# Substitutions in a minibinder against a DinB-like domain

## How the starting design sat

The target was a DinB-like domain-containing protein from Actinomycetota, possibly represented here by a single domain.

Target sequence: MGHLTTYGVPMSAMNSAGLLVDSFGRVHEAVHEAVEGLTEDELAVRIDPDANSVAWLVWHLTRVQDDHLAGAFDGEQLWESDGWRDRFGLPFGKRATGYGQTSAQVGKVRAPAELLLGYHDAVHERTLDLVRSLTNADLDRVVDAAWDPPVTLGVRLVSVIAEDLQHAGQAAFVRGVVERR

Starting binder, 65 residues in three helices: VVLSLERLKDAFNLFVSDGPSTQAQFEKFLKAVLRLQRQAGASAKDVEKAREFLEELWREYLAAQ

The two are predicted to dock like this:
């Protein structure tokens, strides 16, 4: 048995909570690498007229994570409770996550790196607080019974991680294009 | 990610918020949303449930015009 982590997890073994913490950590690192050092104009670049920008991709993935974690844990989204919606000032309804947006609406997402990363960091810290102590029994809890099979907490969390990494990867691609201009 | 029915309704409301929409625009919106649900791992049965839900919202929207 190796050393224990802060939460009593052996250093030589990784349980489900440890996998979740590591996975969300990789999302967080990818988001920072995609955004840091870019100006607001660079963050808004679209590689063709209908492409998503880095700003939209990072705002969208963070909104999805905030929304879905709040729903799964019966809490308030930081978007509302910590005033991020007002700071972004986007011309969308209060629950907008980016799903269903037209190309024109994508183009309305503009924010400086500080705002994008500040919101993402807040959501990331909340996410770690929510997941670091989860047990396997916790992951089997139903969080959305409208579907068949019902969506469990574990399934929801994996789905969020997968979507976040896909969008972060797309943001990294766009950043690479921007950097060569 | 499999969107909840509430979030599907939010997406629909955003779609119609820019004013009158055509059947062709709705079908494009519907196709895009259902593709995202499939990519997020939704079963064929759950994709059909989402379709029926969004089609009901569309019917209600048209009736209210």
């Amino acid at each position: 048995m190796g050393h224990l982590t802060t939460y009593g997890v052996p250093m030589s073994a990784m349980n489900s909570a440890g996998l979740l913490v590591d996975s969300f950590g990789r999302v967080h690192e990818a988001v920072h690498e995609a955004v840091e050092g870019l100006t607001e104009d660079e963050l808004a670049v679209r590689i063709d007229p209908d492409a998503n920008s880095v700003a939209w991709l990072v705002w969208h993935l963070t909104r999805v994570q905030d929304d879905h974690l709040a729903g799964a844990f019966d809490g308030e989204q930081l978007w509302e409770s910590d005033g991020w919606r007002d700071r972004f000032g986007l011309p969308f309804g209060k629950r907008a996550t980016g799903y269903g947006q037209t190309s024109a609406q994508v183009g309305k997402v503009r924010a400086p790196a500080e705002l994008l990363l500040g919101y993402h960091d807040a959501v990331h810290e909340r996410t770690l607080d929510l997941v670091r102590s989860l047990t396997n029994a916790d992951l089997d809890r139903v969080v959305d019974a409208a579907w068949d099979p019902p969506v469990t907490l574990g399934v929801r969390l994996v789905s969020v991680i997968a979507e976040d990494l896909q969008h972060a990867g797309q943001a990294a691609f766009v950043r690479g294009v921007v950097e060569r201009r | 990610v499999v969107l909840s029915l509430e979030r599907l309704k939010d997406a629909f409301n955003l779609f119609v918020s820019d004013g009158p929409s055509t059947q062709a625009q709705f079908e494009k919106f519907l196709k895009a949303v259902l593709r995202l649900q499939r990519q997020a791992g939704a079963s064929a049965k759950d994709v059909e449930k989402a379709r029926e839900f969004l089609e009901e919202l569309w019917r209600e929207y048209l009736a209210a015009q």

Every structure and outcome described here came from prediction, and no affinity was measured.

The binder's N-terminal Val1 rested against target His68, Ser159, Val160 and Glu163. Binder Val2, Leu5, Leu8, Asp46 and Lys49 gathered around target Trp147, while binder Leu3, Ala11 and Leu36 met Tyr99 on another target loop. Further along, binder Leu14 and Asp18 reached target Gln105. Salt bridges joined binder Arg7, Asp10 and Lys45 to target Asp67, Arg95 and Asp148, respectively.

Each mutant was made from the best design up to that point, called the parent, and compared with it.

## Contacts across the target's loops

Leucine in place of Asp46, in the binder's third helix, was predicted to be damaging. The aspartate had lain against target Trp147 and hydrogen-bonded to the backbone of target Asp148. The mutant could not be placed reliably, but leucine's side chain cannot accept a hydrogen bond, which may explain the loss.

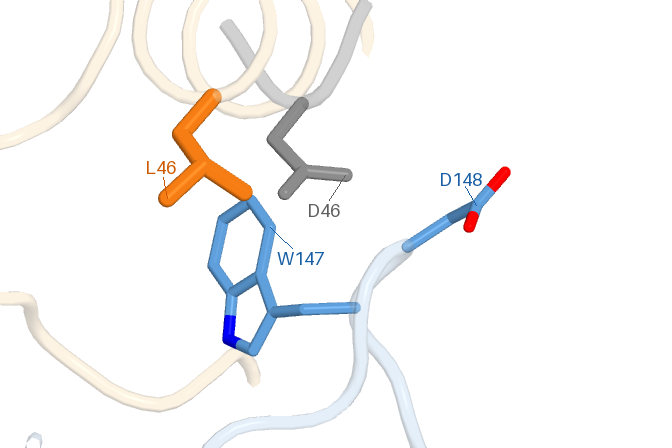
Leucine in place of Asp46 near target Trp147 and Asp148, with the old side chain gray, the new one orange and target residues blue. The close-ups each come from a single predicted structure, whose polar contacts are dashed; the text counts only contacts that most of the models share.

With tyrosine in place of Leu3, tryptophan in place of Asp10, lysine in place of Ala11 and arginine in place of Ser17, computed binding went down. In the parent, Leu3 and Ala11 met target Tyr99, Asp10 paired with target Arg95, and Ser17 grazed target Gln105. No dependable pose emerged. Losing the salt bridge or crowding the target tyrosine were plausible causes, but neither was isolated.

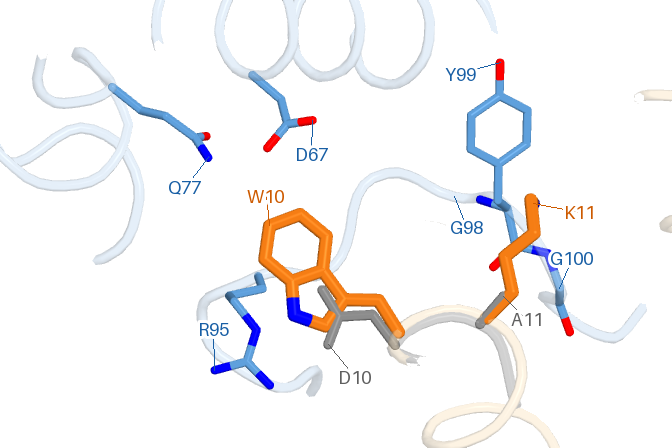
Tryptophan in place of Asp10 and lysine in place of Ala11, overlaid on the parent's pose near target Arg95 and Tyr99.

The next mutant combined valine in place of Leu3, glutamine in place of Leu8, and asparagine in place of both Phe29 and Ser43. It was predicted to be damaging. Leu3, Leu8 and Phe29 had offered nonpolar surface to target Tyr99, Trp147 and Gly100, respectively, while Ser43 only brushed target Asp148. Smaller or more polar side chains may have covered these loops less well, although the mutant's placement was uncertain.

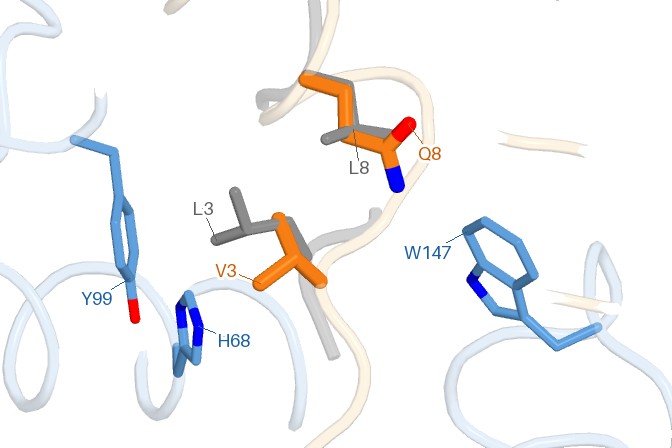
Valine in place of Leu3 and glutamine in place of Leu8, overlaid on the parent's pose near target His68, Tyr99 and Trp147.

Glutamine in place of Asp18, in the loop after the binder's first helix, sent computed binding down. The aspartate had hydrogen-bonded to target Gln105. Glutamine can also form such bonds, so its extra length or missing charge may have mattered, but there was no trustworthy pose in which to check.

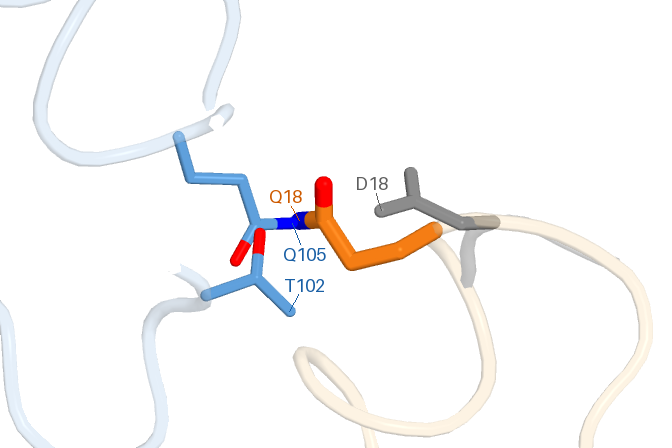
Glutamine in place of Asp18, overlaid on the parent's pose beside target Thr102 and Gln105.

Phenylalanine in place of Leu3, isoleucine in place of Leu8, asparagine in place of Asp18 and arginine in place of Asp46 were together predicted to be damaging. The original residues had engaged target Tyr99, Trp147, Gln105 and the Asp148 backbone. The new contacts were unresolved, and the effect of reshaping two hydrophobic side chains could not be separated from that of removing two carboxylates.

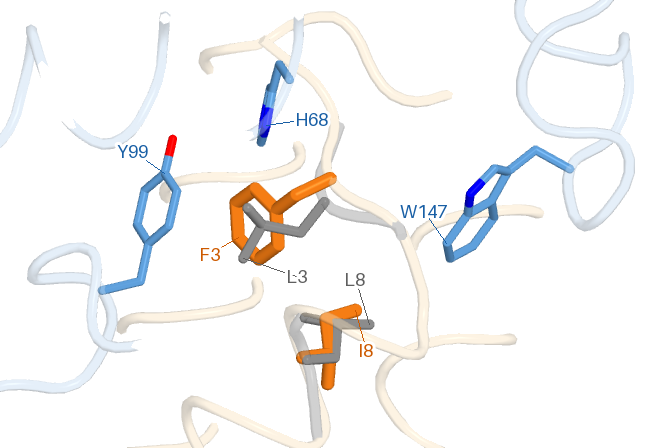
Phenylalanine in place of Leu3 and isoleucine in place of Leu8, overlaid on the parent's pose near target His68, Tyr99 and Trp147.

For serine in place of Asp10, tyrosine in place of Phe29, lysine in place of Ala40 and isoleucine in place of Lys49, computed binding went down. The set removed the charge that paired with target Arg95 and the lysine that bonded to the backbone of target Ala146. It also added bulk near target Gly100 and Ser159. Any of these could have contributed, and the model gave no firm arrangement for the complex.

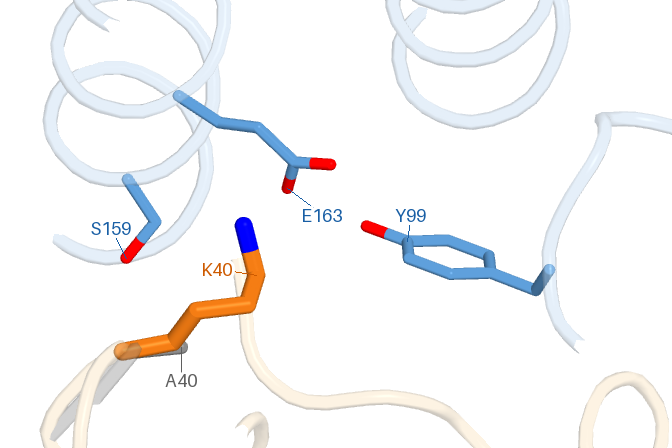
Lysine in place of Ala40, overlaid on the parent's pose near target Tyr99, Ser159 and Glu163.

## The binder's second and third helices

Histidine in place of Phe29 was predicted to be damaging. The phenyl ring had rested on target Gly100, where the lack of a side chain lets a flat group approach the backbone. A smaller, more polar ring may have suited that surface less well, though its position could not be established.

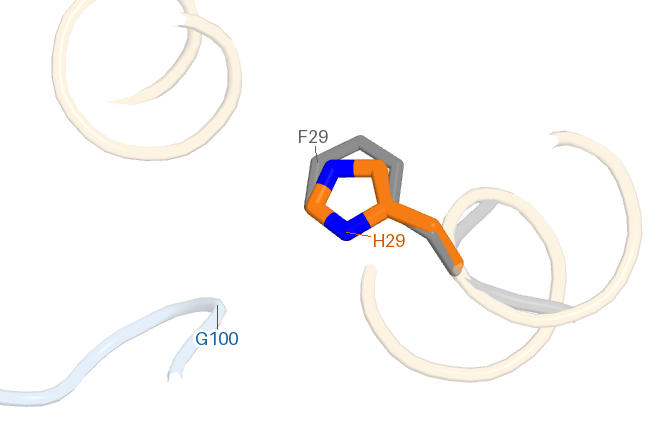
Histidine in place of Phe29, overlaid on the parent's pose at target Gly100.

With tyrosine in place of Lys49, computed binding went down. Lysine had lain along target Trp147 while hydrogen-bonding to the backbone of target Ala146. The mutant's pose was unreliable, but a rigid ring probably could not copy both roles of a flexible chain tipped with an amine.

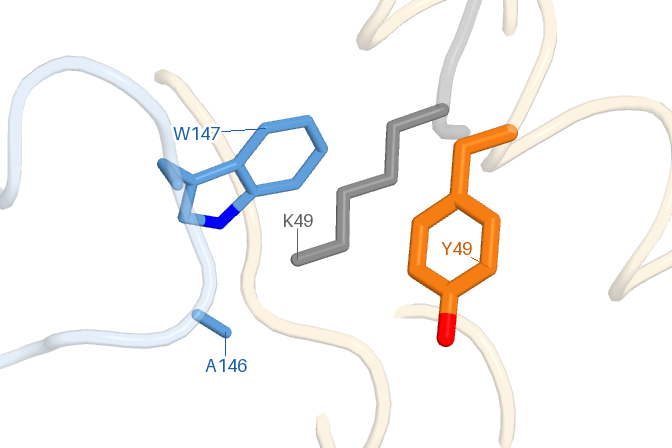
Tyrosine in place of Lys49 beside target Ala146 and Trp147.

Leucine in place of Gln37, in the second helix, was predicted to be damaging. The glutamine had made only glancing contact with target Trp147, and the mutant had no well-defined placement. The contacts did not explain this result.

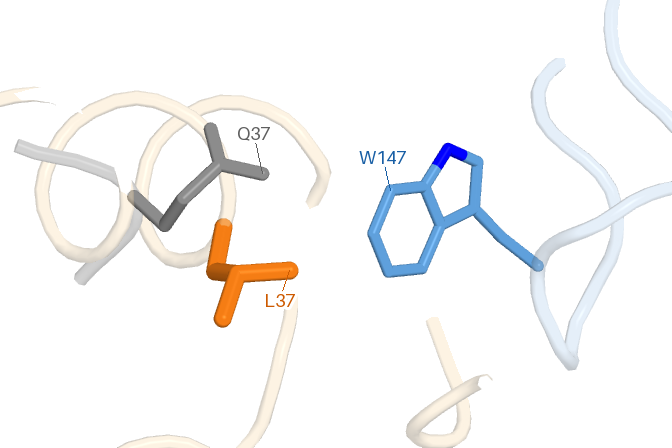
Leucine in place of Gln37 near target Trp147.

## Along the target's Tyr99 loop

Methionine in place of Leu3, in the binder's N-terminal loop, brought computed binding down. Leucine had sat against target Tyr99, and a more flexible, unbranched chain may have held that contact less well. The methionine's own contacts remained uncertain, and the starting design was still the parent.

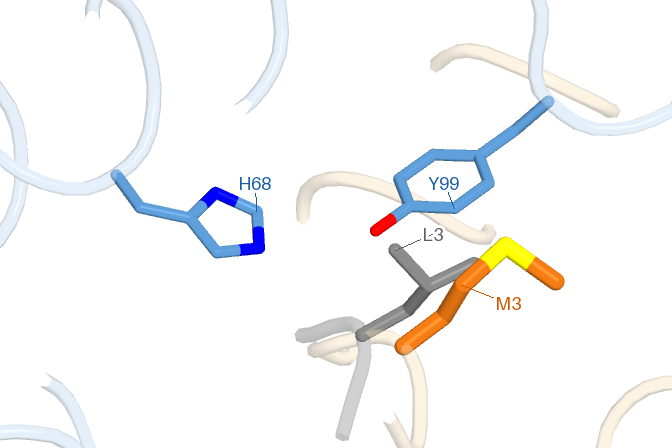
Methionine in place of Leu3 near target His68 and Tyr99.

With methionine in place of Leu14, in the first helix, computed binding went up by a large margin. Leucine had touched target Gln101 and Gln105. Methionine kept both and also reached target Phe92, Ala96 and Gly100, while its backbone and binder Ser17 gained hydrogen bonds to target Gln105. The longer, pliable side chain apparently fitted further into the loop and settled this end of the helix. This mutant became the parent.

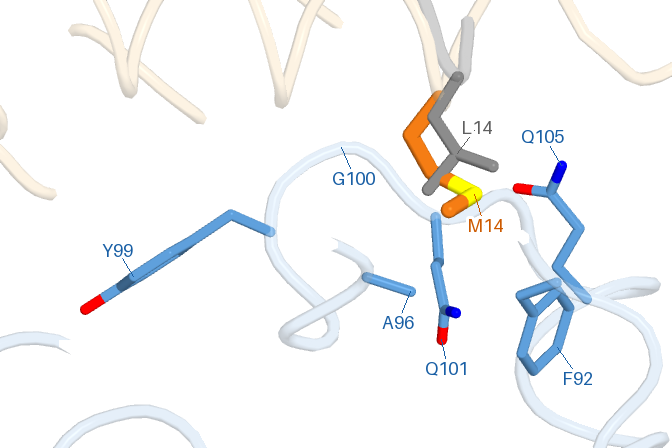
Methionine in place of Leu14 among target Phe92, Ala96, Tyr99, Gly100, Gln101 and Gln105.

## Around target Trp147

Isoleucine in place of Val2 was predicted to be advantageous. It preserved the contact with target Trp147 and the backbone hydrogen bond to target Arg156, and added contact with target Val151. One more carbon on a similarly branched side chain probably buried more nonpolar surface. The substitution was carried forward.

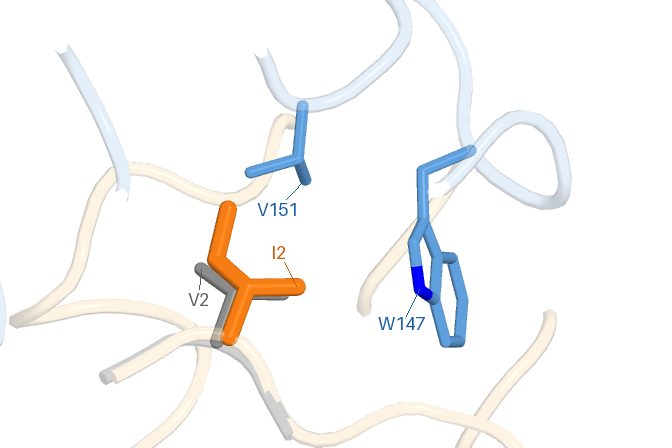
Isoleucine in place of Val2 beside target Trp147 and Val151.

The next mutant had lysine in place of Ser21, valine in place of Leu36, glycine in place of Ala40 and serine in place of Asp46, and its computed binding went up. Lys21 grazed target Thr102, whereas the serine had made no lasting contact. Val36 still met target Tyr99, and Gly40 lightly touched target Val155 as well as Ser159.

Ser46 no longer pressed against target Asp148, but kept the hydrogen bond to its backbone and the contact with target Trp147. Binder Val1 also gained contact with target Val64. Smaller side chains may have allowed closer seating, but no single substitution could be credited. All four passed into the parent.

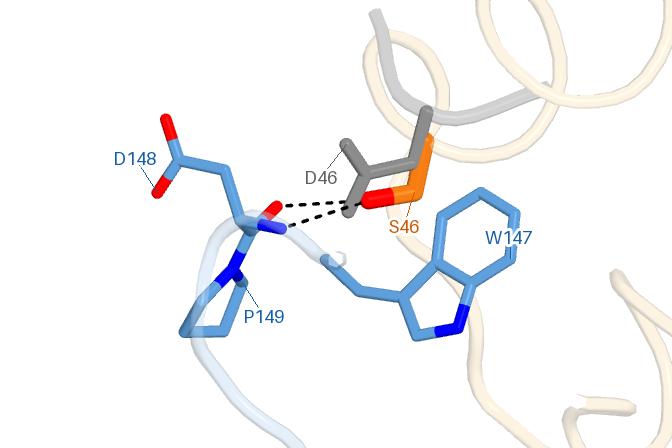
Serine in place of Asp46 beside target Trp147, Asp148 and Pro149.

## Beside target Asp67 and His68

Isoleucine in place of Leu3 was predicted to be tolerated, with computed binding about level. It still touched target Tyr99 but lacked the backbone hydrogen bond to target Trp147 that leucine made in this parent. Binder Val1 picked up contact with target Tyr99, perhaps compensating. The parent kept its leucine.

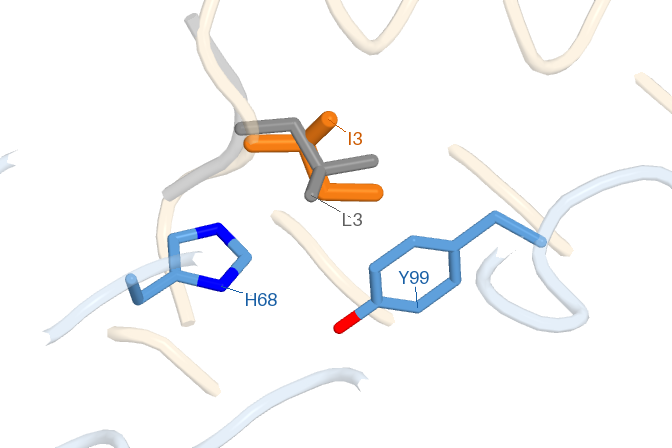
Isoleucine in place of Leu3 near target His68 and Tyr99.

With histidine in place of Leu3, computed binding went down. Histidine stayed against target Tyr99 and both touched and hydrogen-bonded to target His68. Binder Val1, Arg7 and Leu8 gained packing with target Glu163, Asp67 and Tyr99, respectively. However, the backbone bonds from binder positions 2 and 3 to target Arg156 and Trp147 disappeared, as did Val1's contact with target Val64. The polar ring may have drawn the N-terminal loop into a poorer overall fit, and it was not kept.

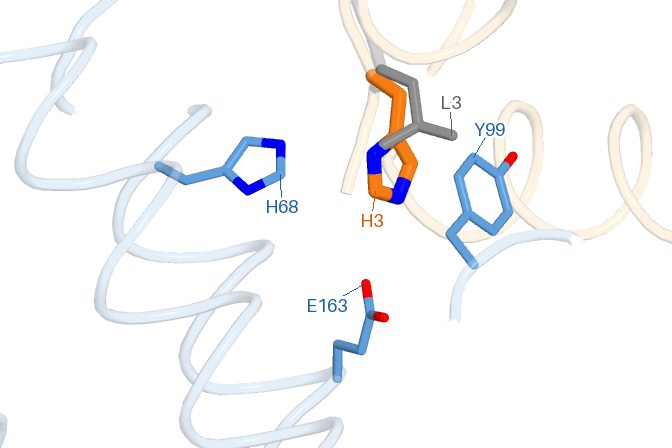
Histidine in place of Leu3 near target His68, Tyr99 and Glu163.

Histidine in place of Arg7, in the first helix, left computed binding essentially unchanged. Arginine had formed a salt bridge with target Asp67 while lying close to the like charge of target Arg95. Histidine hydrogen-bonded to that aspartate and rested against it and target His68, while binder Ile2 lost its backbone bond to target Arg156. New packing and reduced repulsion may have balanced the losses. The parent was retained.

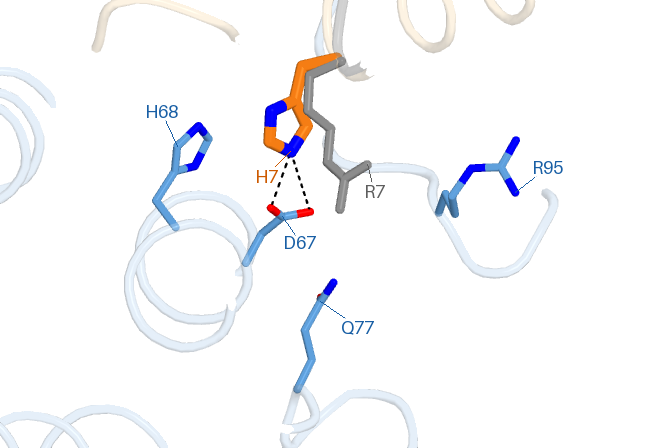
Histidine in place of Arg7 among target Asp67, His68, Gln77 and Arg95.

## The interface as a whole

The best design in the series carried Ile2, Met14, Lys21, Val36, Gly40 and Ser46. Its computed binding was far above that of the start, and its interface was modelled with confidence.

Final sequence: VILSLERLKDAFNMFVSDGPKTQAQFEKFLKAVLRVQRQGGASAKSVEKAREFLEELWREYLAAQ

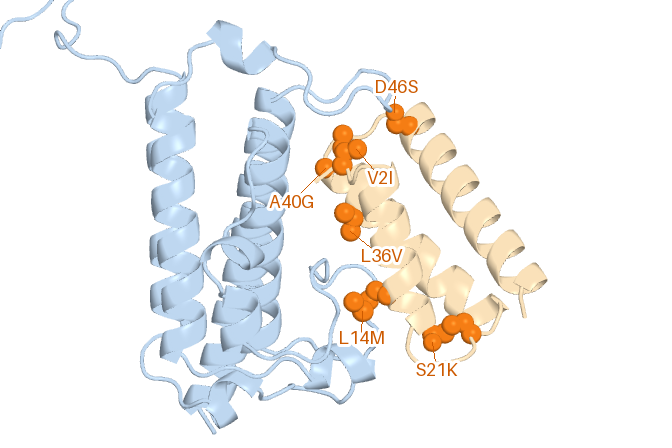
The final complex, with the target pale blue, the binder pale orange and side chains that differ from the start as orange spheres.

The predictions favored a long, flexible nonpolar side chain at binder position 14, where methionine reached target Phe92 and Ala96. They also favored branched aliphatic residues at the N-terminus: isoleucine at 2 against target Trp147 and Val151, and leucine or isoleucine at 3 against target Tyr99. Binder Val1, Leu5, Leu8, Ala11, Phe29 and Val36 supplied much of the remaining nonpolar surface.

Among polar positions, the favored designs kept aspartate at 18, a short hydrogen-bonding residue (serine or aspartate) at 46 and lysine at 49, along with the salt bridges from Asp10 and Lys45. Position 7 accepted arginine or histidine. The predictions argued against methionine or histidine at 3, glutamine at 18, histidine at 29, leucine at 37 or 46, and tyrosine at 49. Extra hydrophobic character near target Trp147 was thus favored at position 2, but not at 37, 46 or 49.